Mutational analysis of a minibinder against an SH2 domain-containing protein

The target is an SH2 domain-containing protein from Adineta ricciae.

Target sequence: MALYVTQNERDSTQLTVNPWFVGTCSNRHDAGRILESCRTIENGNFLVRKSENSDTQYAITLWFDKQVTHVRINQVDGKQYQLEYNSNANLSVPVFPTIEGLIKFYTEHEMKLTGHCQGFVKLKFNPNLFKD

Starting binder sequence: SKEKELKKLLKEIKKAIKIILKTVKKVEKKKEITVEEFATLRDNLFILALRVLDVKDKFPKDPAYKKVRKAHGEVFEKAFPLMLAANSQ

Folding the sequences together gives this model.
């Protein structure tokens, strides 16, 4: 079945057409429960949600090393996005013009985890994430 | 009361299922999906999964849990392939 999104809706809502983006989710515990319940969960499986702290910020909730972890996405200069790392991290963190581009980059390149969970992981979408 | 809580959860589950199935029928008939319909499917699948988890956590031995778990799986199988097909274009 060939399905098409209209041109005008694509231009204004590109983030919302991604199956990994849950725009009505801003609760990290709800996102975590979904990952914890997924029978086929693997390292790097994830969803993107709104941040609990701001309507303009987003977060990645992901599975790594047998647990749920969260990484915030900051908006830089009102125009670009990058992963948030704590101060004192001596990291060169890439910036992206879109959240979709940021996510694509980290499906192809390792994302460094520096909080409670430490390590390196590539994001990987799981099509069964919302399945029972 | 626990009985009132379960009835509320079941009502929310039925509502989410109804919304998803109505949207699936519209999309299948017209063979097109709008961004709003895509978001409706995804967001209600998320709500459905959460409410079924609530029933699992709070009422794991109630016969309603097996029924809603089965309904969840059937609805997912109808809705999610439409979302994937939209992204393959």
């Amino acid at each position: 079945m060939a399905l098409y999104v209209t041109q005008n809706e694509r231009d204004s809502t590109q983030l919302t057409v991604n199956p990994w983006f849950v725009g009505t989710c801003s609760n990290r515990h709800d996102a975590g429960r979904i990952l914890e319940s997924c029978r086929t969960i693997e390292n790097g499986n994830f969803l993107v949600r709104k941040s609990e702290n701001s309507d303009t910020q987003y977060a990645i909730t992901l599975w790594f090393d047998k647990q749920v972890t969260h990484v915030r996405i900051n908006q830089v200069d009102g125009k670009q996005y990058q992963l948030e790392y704590n101060s004192n991290a001596n990291l060169s963190v890439p910036v992206f013009p879109t959240i979709e581009g940021l996510i694509k980059f980290y499906t192809e390149h390792e994302m460094k985890l520096t909080g409670h969970c430490q390590g390196f992981v590539k994001l990987k979408f799981n099509p069964n994430l919302f399945k029972d | 009361s626990k009985e009132k809580e379960l009835k509320k959860l079941l009502k929310e589950i039925k509502k989410a299922i109804k919304i998803i199935l109505k949207t699936v029928k519209k999309v299948e008939k017209k063979k097109e999906i709008t961004v709003e319909e895509f978001a409706t499917l995804r967001d209600n699948l998320f709500i459905l999964a959460l409410r079924v988890l609530d029933v699992k956590d709070k009422f794991p031995k109630d016969p309603a849990y097996k029924k809603v778990r089965k309904a969840h799986g059937e609805v997912f199988e109808k809705a999610f392939p439409l979302m994937l097909a939209a992204n393959s274009q």

All structures and binding outcomes described here are computed predictions, not measurements.

Trial 1 combines F46Y and N87Q, and the variant is predicted to bind about as well as the parent sequence, here the starting design. In the binder's second helix, Tyr46 keeps the hydrophobic contacts of Phe46 with the target's Val22, Cys25, Ile34 and Phe130, leaves Asp30, and hydrogen bonds to the backbone of Ala31. In the third helix, Gln87 exchanges a hydrogen bond to the target's Val17 backbone for one to Asn18. Neither mutation is retained.

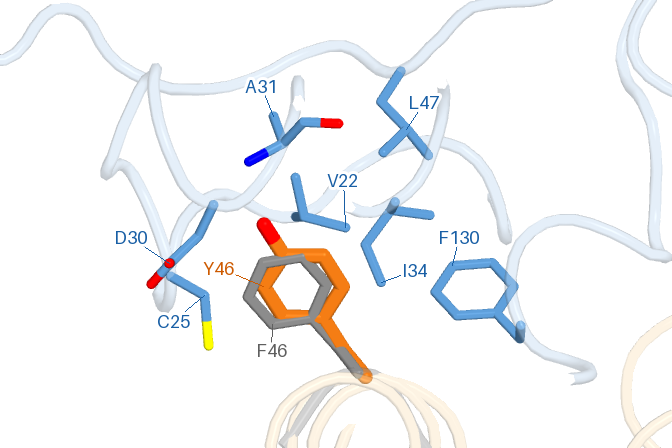
F46Y near the target's Val22, Cys25, Ala31, Ile34 and Phe130, with the old side chain in gray, the new one in orange and target residues in blue. In every panel, a dashed line is a polar contact in that particular model; the description keeps to bonds found in a majority of the models.

After F38Y in trial 2, the binder is predicted to bind more tightly. This second-helix ring still lies against the target's Thr16, Val17 and Asn18, but no longer reaches Pro19. Elsewhere, binder Ile33 gains a backbone hydrogen bond with target Tyr4, which binder Gln89 also now touches. The local contacts do not explain the gain, which may come from this adjustment at the target's first strand. F38Y enters the parent sequence.

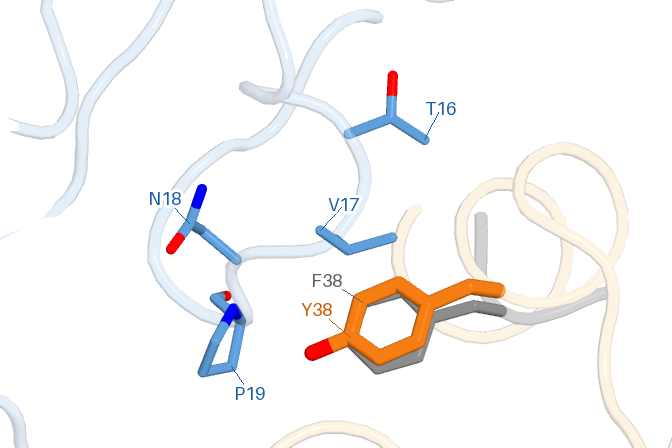
F38Y beside the target's Thr16, Val17, Asn18 and Pro19.

Introduced in trial 3, the F46M mutation greatly loosens predicted binding. Met46 still meets the target's Cys25, Ile34 and Phe130 but loses Val22 and Asp30, and the backbone bond between binder Ile33 and target Tyr4 disappears. A flexible chain probably fills this hydrophobic site less well than a broad aromatic ring. Phe46 stays.

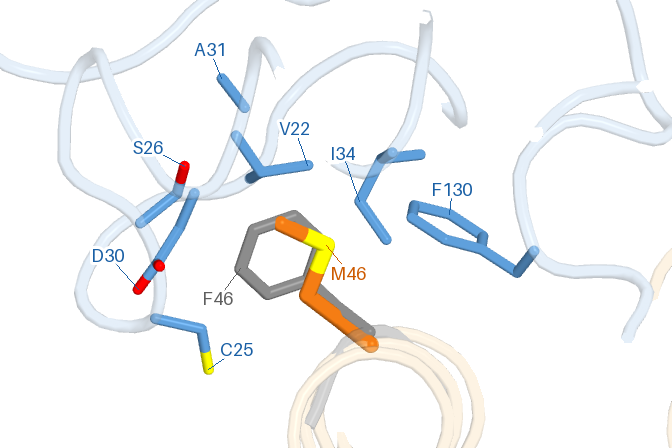
F46M among the target's Val22, Cys25, Asp30, Ile34 and Phe130.

Given A39M in trial 4, the variant is expected to fall far short of the parent sequence in binding. Ala39, in the second helix, only grazes the target's Thr16, whereas methionine presses against it. Despite some new contacts elsewhere, binder Val27 loses target Leu3 and binder Arg42 loses target Pro19. The extra bulk may shift the binder on the surface, and the mutation is dropped.

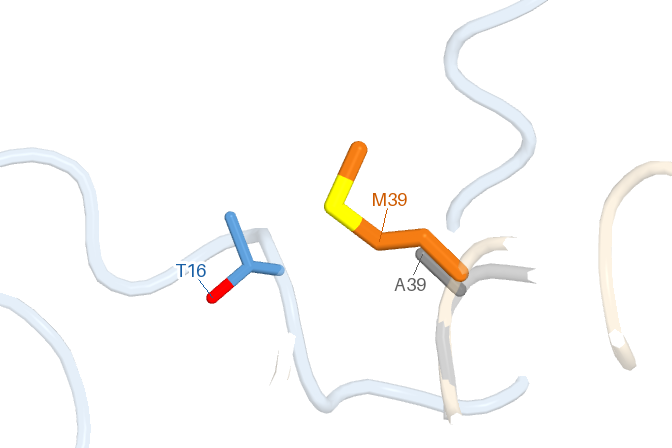
A39M next to the target's Thr16.

In trial 5, L50T with L53F is predicted to reduce affinity. Both second-helix positions keep their target partners, Asp30 and Ile34 for Thr50, and Arg33, Ile34 and Ser37 for Phe53. Further away, binder Tyr38 trades the target's Val17 and Asn18 for Pro19. The local contacts offer no clear cause, and the two effects cannot be separated. Both leucines remain.

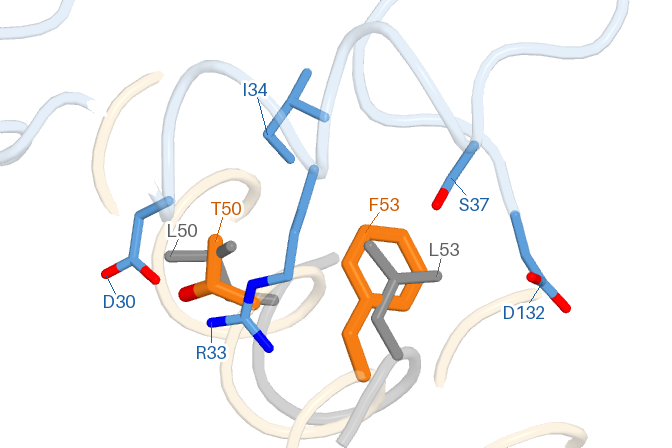
L50T and L53F facing the target's Asp30, Arg33, Ile34 and Ser37.

The L50K and Q89T variant of trial 6 is a weaker predicted binder than the parent sequence. Lys50 forms a salt bridge with the target's Asp30 but gives up the leucine's contact with Ile34. At the binder's C-terminus, Thr89 loses the glutamine's close fit along target Leu3, Tyr4 and Val5, including a hydrogen bond to the Val5 backbone. Either loss could outweigh the new charge pair, and the variant is set aside.

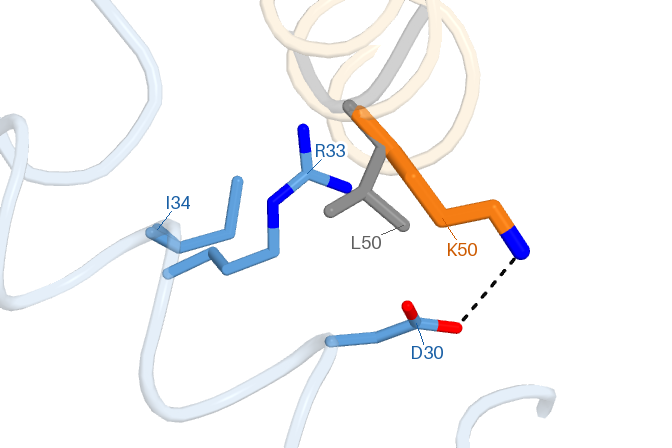
L50K near the target's Asp30, Arg33 and Ile34.

After A39S in trial 7, the binder is predicted to bind much as before. Like alanine, serine only brushes the target's Thr16, although binder Val35 loses its contact with that residue. The contrast with methionine suggests that small size matters more here than polarity. The parent sequence is unchanged.

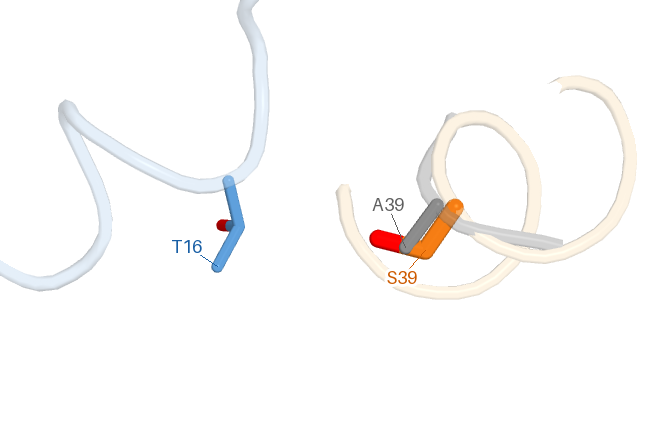
A39S next to the target's Thr16.

Introduced together in trial 8, D43S and A86E roughly preserve predicted binding. Ser43, in the second helix, largely withdraws from the target's Thr24, against which Asp43 rests. In the third helix, Glu86 makes backbone hydrogen bonds with target Leu3 and Val5 and touches Tyr4, where alanine had little contact. Binder Ile33, however, loses its backbone bond to Tyr4, so gains and losses may cancel. Neither mutation is kept.

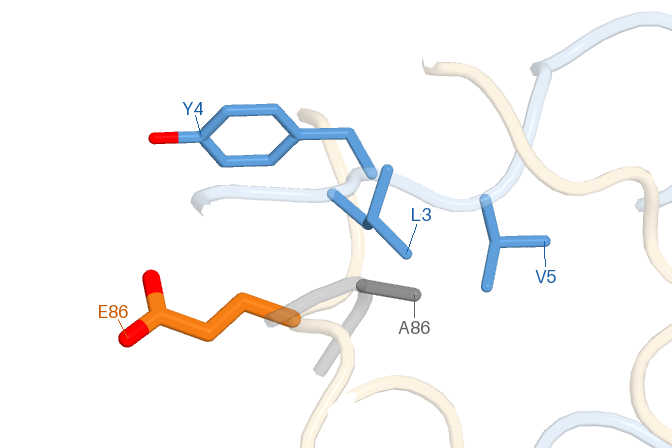
A86E alongside the target's Leu3, Tyr4 and Val5.

Given F80V in trial 9, the variant is expected to roughly equal the parent sequence in binding. Phe80, in the third helix, covers the target's Pro19, Phe125 and Pro127, while valine scarcely reaches Pro127. The binder's neighboring Phe76 and Leu84 gain contacts with target Asn128 and Pro127, respectively, which may compensate. A ring appears dispensable here, but the mutation is not adopted.

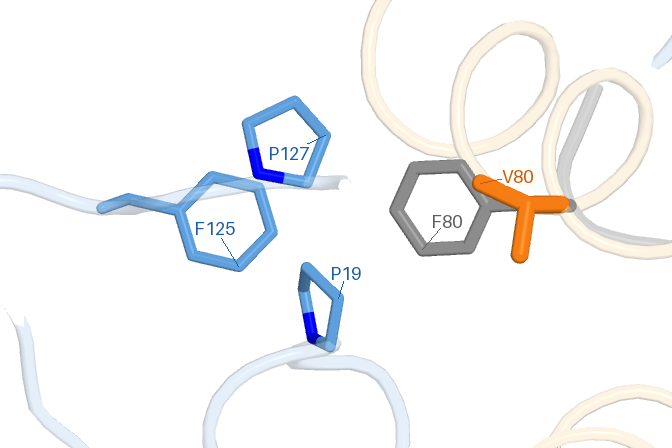
F80V near the target's Pro19, Phe125 and Pro127.

In trial 10, D43L is predicted to reduce affinity sharply. Leucine abandons the aspartate's contact with the target's Thr24 and only skims Cys25, while binder Val35 and Tyr38 lose target Thr16 and Asn18, respectively. Since the serine variant tolerates weaker contact with Thr24, the likelier problem is a bulky nonpolar group beside this target loop. Asp43 stays.

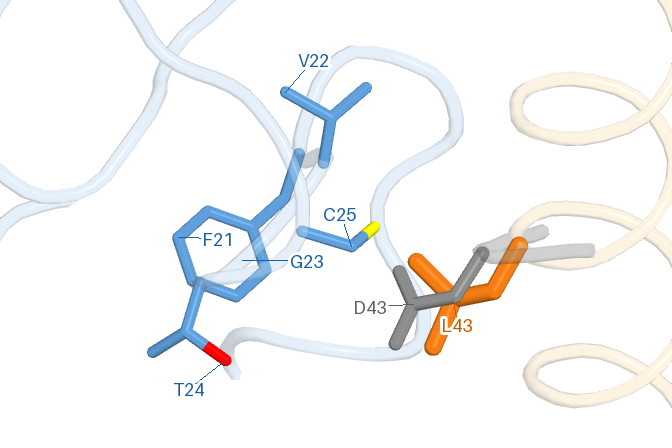
D43L beside the target loop from Phe21 to Cys25.

The A49R and F80Y variant of trial 11 is a stronger predicted binder than the parent sequence. Ala49, in the second helix, hardly reaches the target, whereas arginine hydrogen bonds to Ser37 and to the backbones of Ser37 and Lys131, and forms a salt bridge with Asp132. Its long, positively charged side chain suits these oxygen-bearing partners. Tyr80 keeps target Pro127 and exchanges Pro19 and Phe125 for Phe130, which binder Arg42 and Leu45 now also contact. The arginine network is a plausible source of the gain, but neither mutation is tested alone. Both enter the parent sequence.

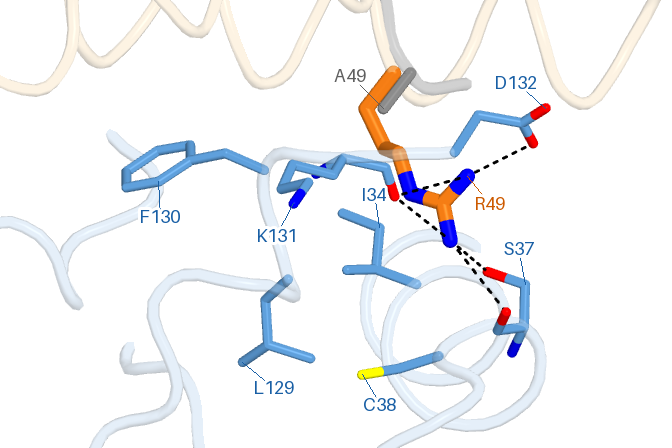
A49R near the target's Ser37, Phe130, Lys131 and Asp132.

After L50N in trial 12, the binder is predicted to bind more loosely. Asn50 stays against the target's Asp30 but loses Ile34, and binder Tyr65 loses a hydrogen bond to target Asp132. This single mutation supports the inference that position 50 needs a nonpolar side chain to cover Ile34. Leu50 is retained.

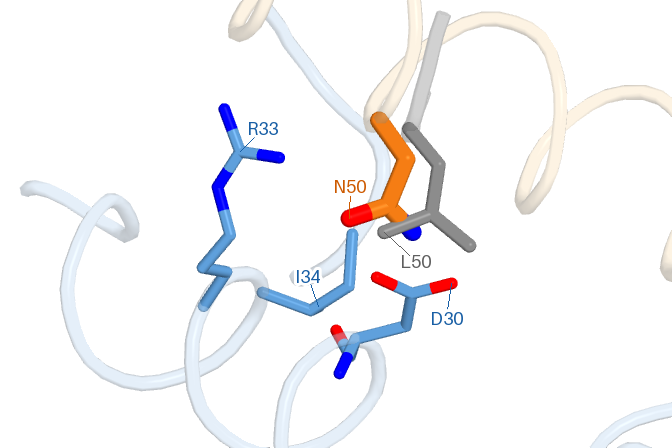
L50N facing the target's Asp30, Arg33 and Ile34.

Introduced in trial 13, A39Q and M83L loosen predicted binding. Gln39 presses on the target's Thr16, as methionine did. In the third helix, Met83 reaches target Pro19 and Phe130, whereas the shorter leucine makes no stable contact, and binder Arg42 and Leu45 also lose Phe130. Crowding at 39 and lost packing at 83 are both plausible causes. The pair is discarded.

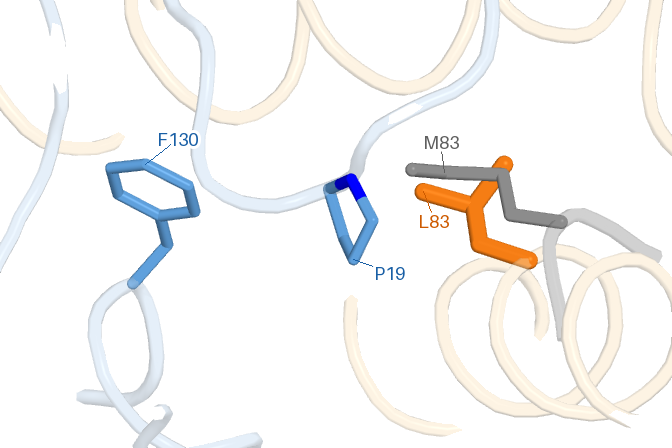
M83L near the target's Pro19 and Phe130.

Given L45E and L53I in trial 14, the variant is expected to fall far short of the parent sequence in binding. No reliable bound arrangement emerges, so the new contacts are unknown. In the parent's second helix, Leu45 rests on the target's Phe130 and Leu53 on Arg33 and Ser37. A charge beside Phe130 could be costly, and isoleucine suits a helix less well than leucine, but neither explanation is established. Both leucines stay.

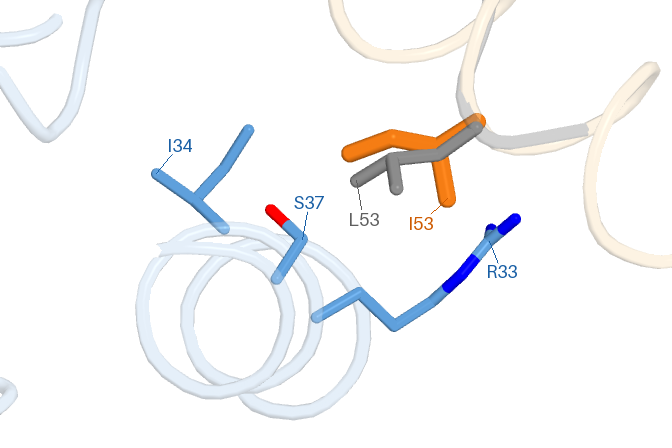
L53I with the target's Arg33, Ile34 and Ser37.

In trial 15, E32L is predicted to be about neutral for affinity. In the binder's short strand, Glu32 touches the target's Thr6, while leucine touches Tyr4 instead. One contact replaces another, suggesting that this position tolerates either chemistry. The parent sequence keeps Glu32.

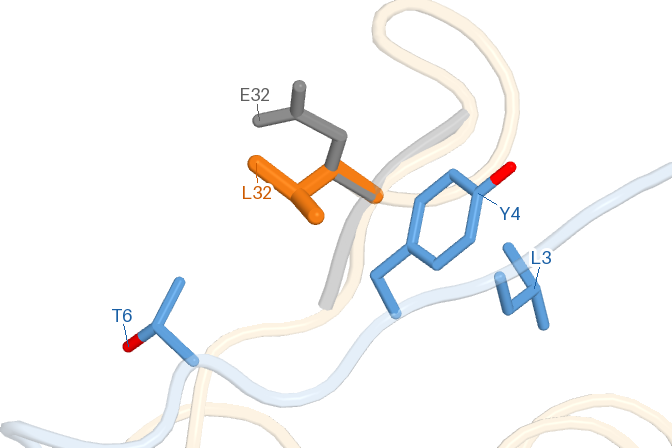
E32L alongside the target's Leu3, Tyr4 and Thr6.

The F46L and L50I variant of trial 16 is a weaker predicted binder than the parent sequence. Leu46 keeps the target's Val22 and Phe130 and gains Cys25, but loses Ile34 and Leu47. Ile50 retains the leucine's partners, while binder Arg49 loses its hydrogen bond to the target's Ser37 backbone. The result fits a preference for a ring at 46, although Ile50 may contribute. Neither mutation is carried forward.

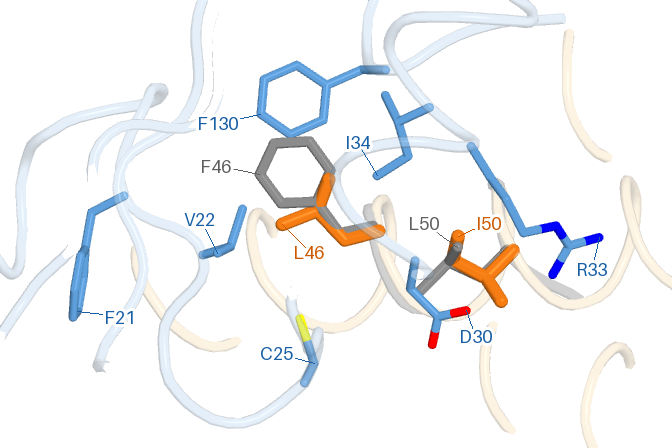
F46L and L50I among the target's Val22, Cys25, Asp30, Ile34 and Phe130.

The best design is therefore that of trial 11, carrying F38Y, A49R and F80Y. It is predicted to bind far better than the starting design, with a confidently modeled interface.

Final binder sequence: SKEKELKKLLKEIKKAIKIILKTVKKVEKKKEITVEEYATLRDNLFILRLRVLDVKDKFPKDPAYKKVRKAHGEVFEKAYPLMLAANSQ

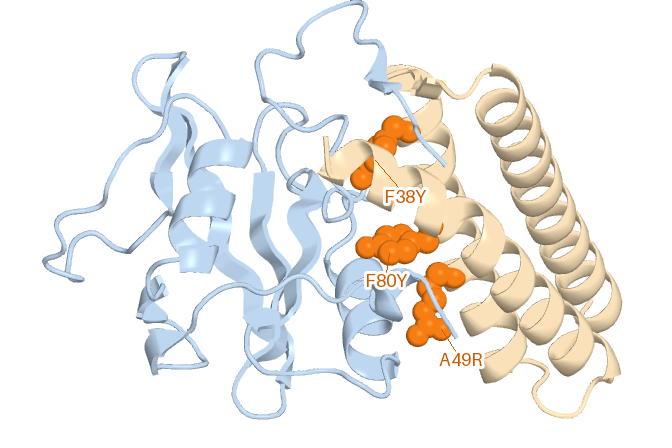
The final complex, with the target in pale blue, the binder in pale orange and the side chains that differ from the start as orange spheres.

Against this target, the predictions favor a hydrophobic center on the binder's second helix: an aromatic ring at 46 among the target's Val22, Ile34 and Phe130, and leucine at 50 over Ile34. They also favor tyrosine at 38 beside target Val17 and Asn18, and arginine at 49, reaching target Ser37 and Asp132, together with tyrosine at 80. Leu45, Leu53 and Met83 are best kept, although their replacements were tested only in pairs. Other contacts in the model involve positions that were never varied: binder Arg42 bonds to the target backbone around Thr16 and Phe21, Asp54 and Asp57 pair with target Arg33, and Ile33 pairs with the target's first strand. Positions 32 and 80 appear more tolerant. The predictions argue against large side chains at 39, a bulky nonpolar residue at 43, loss of the ring at 46 and polar residues at 50.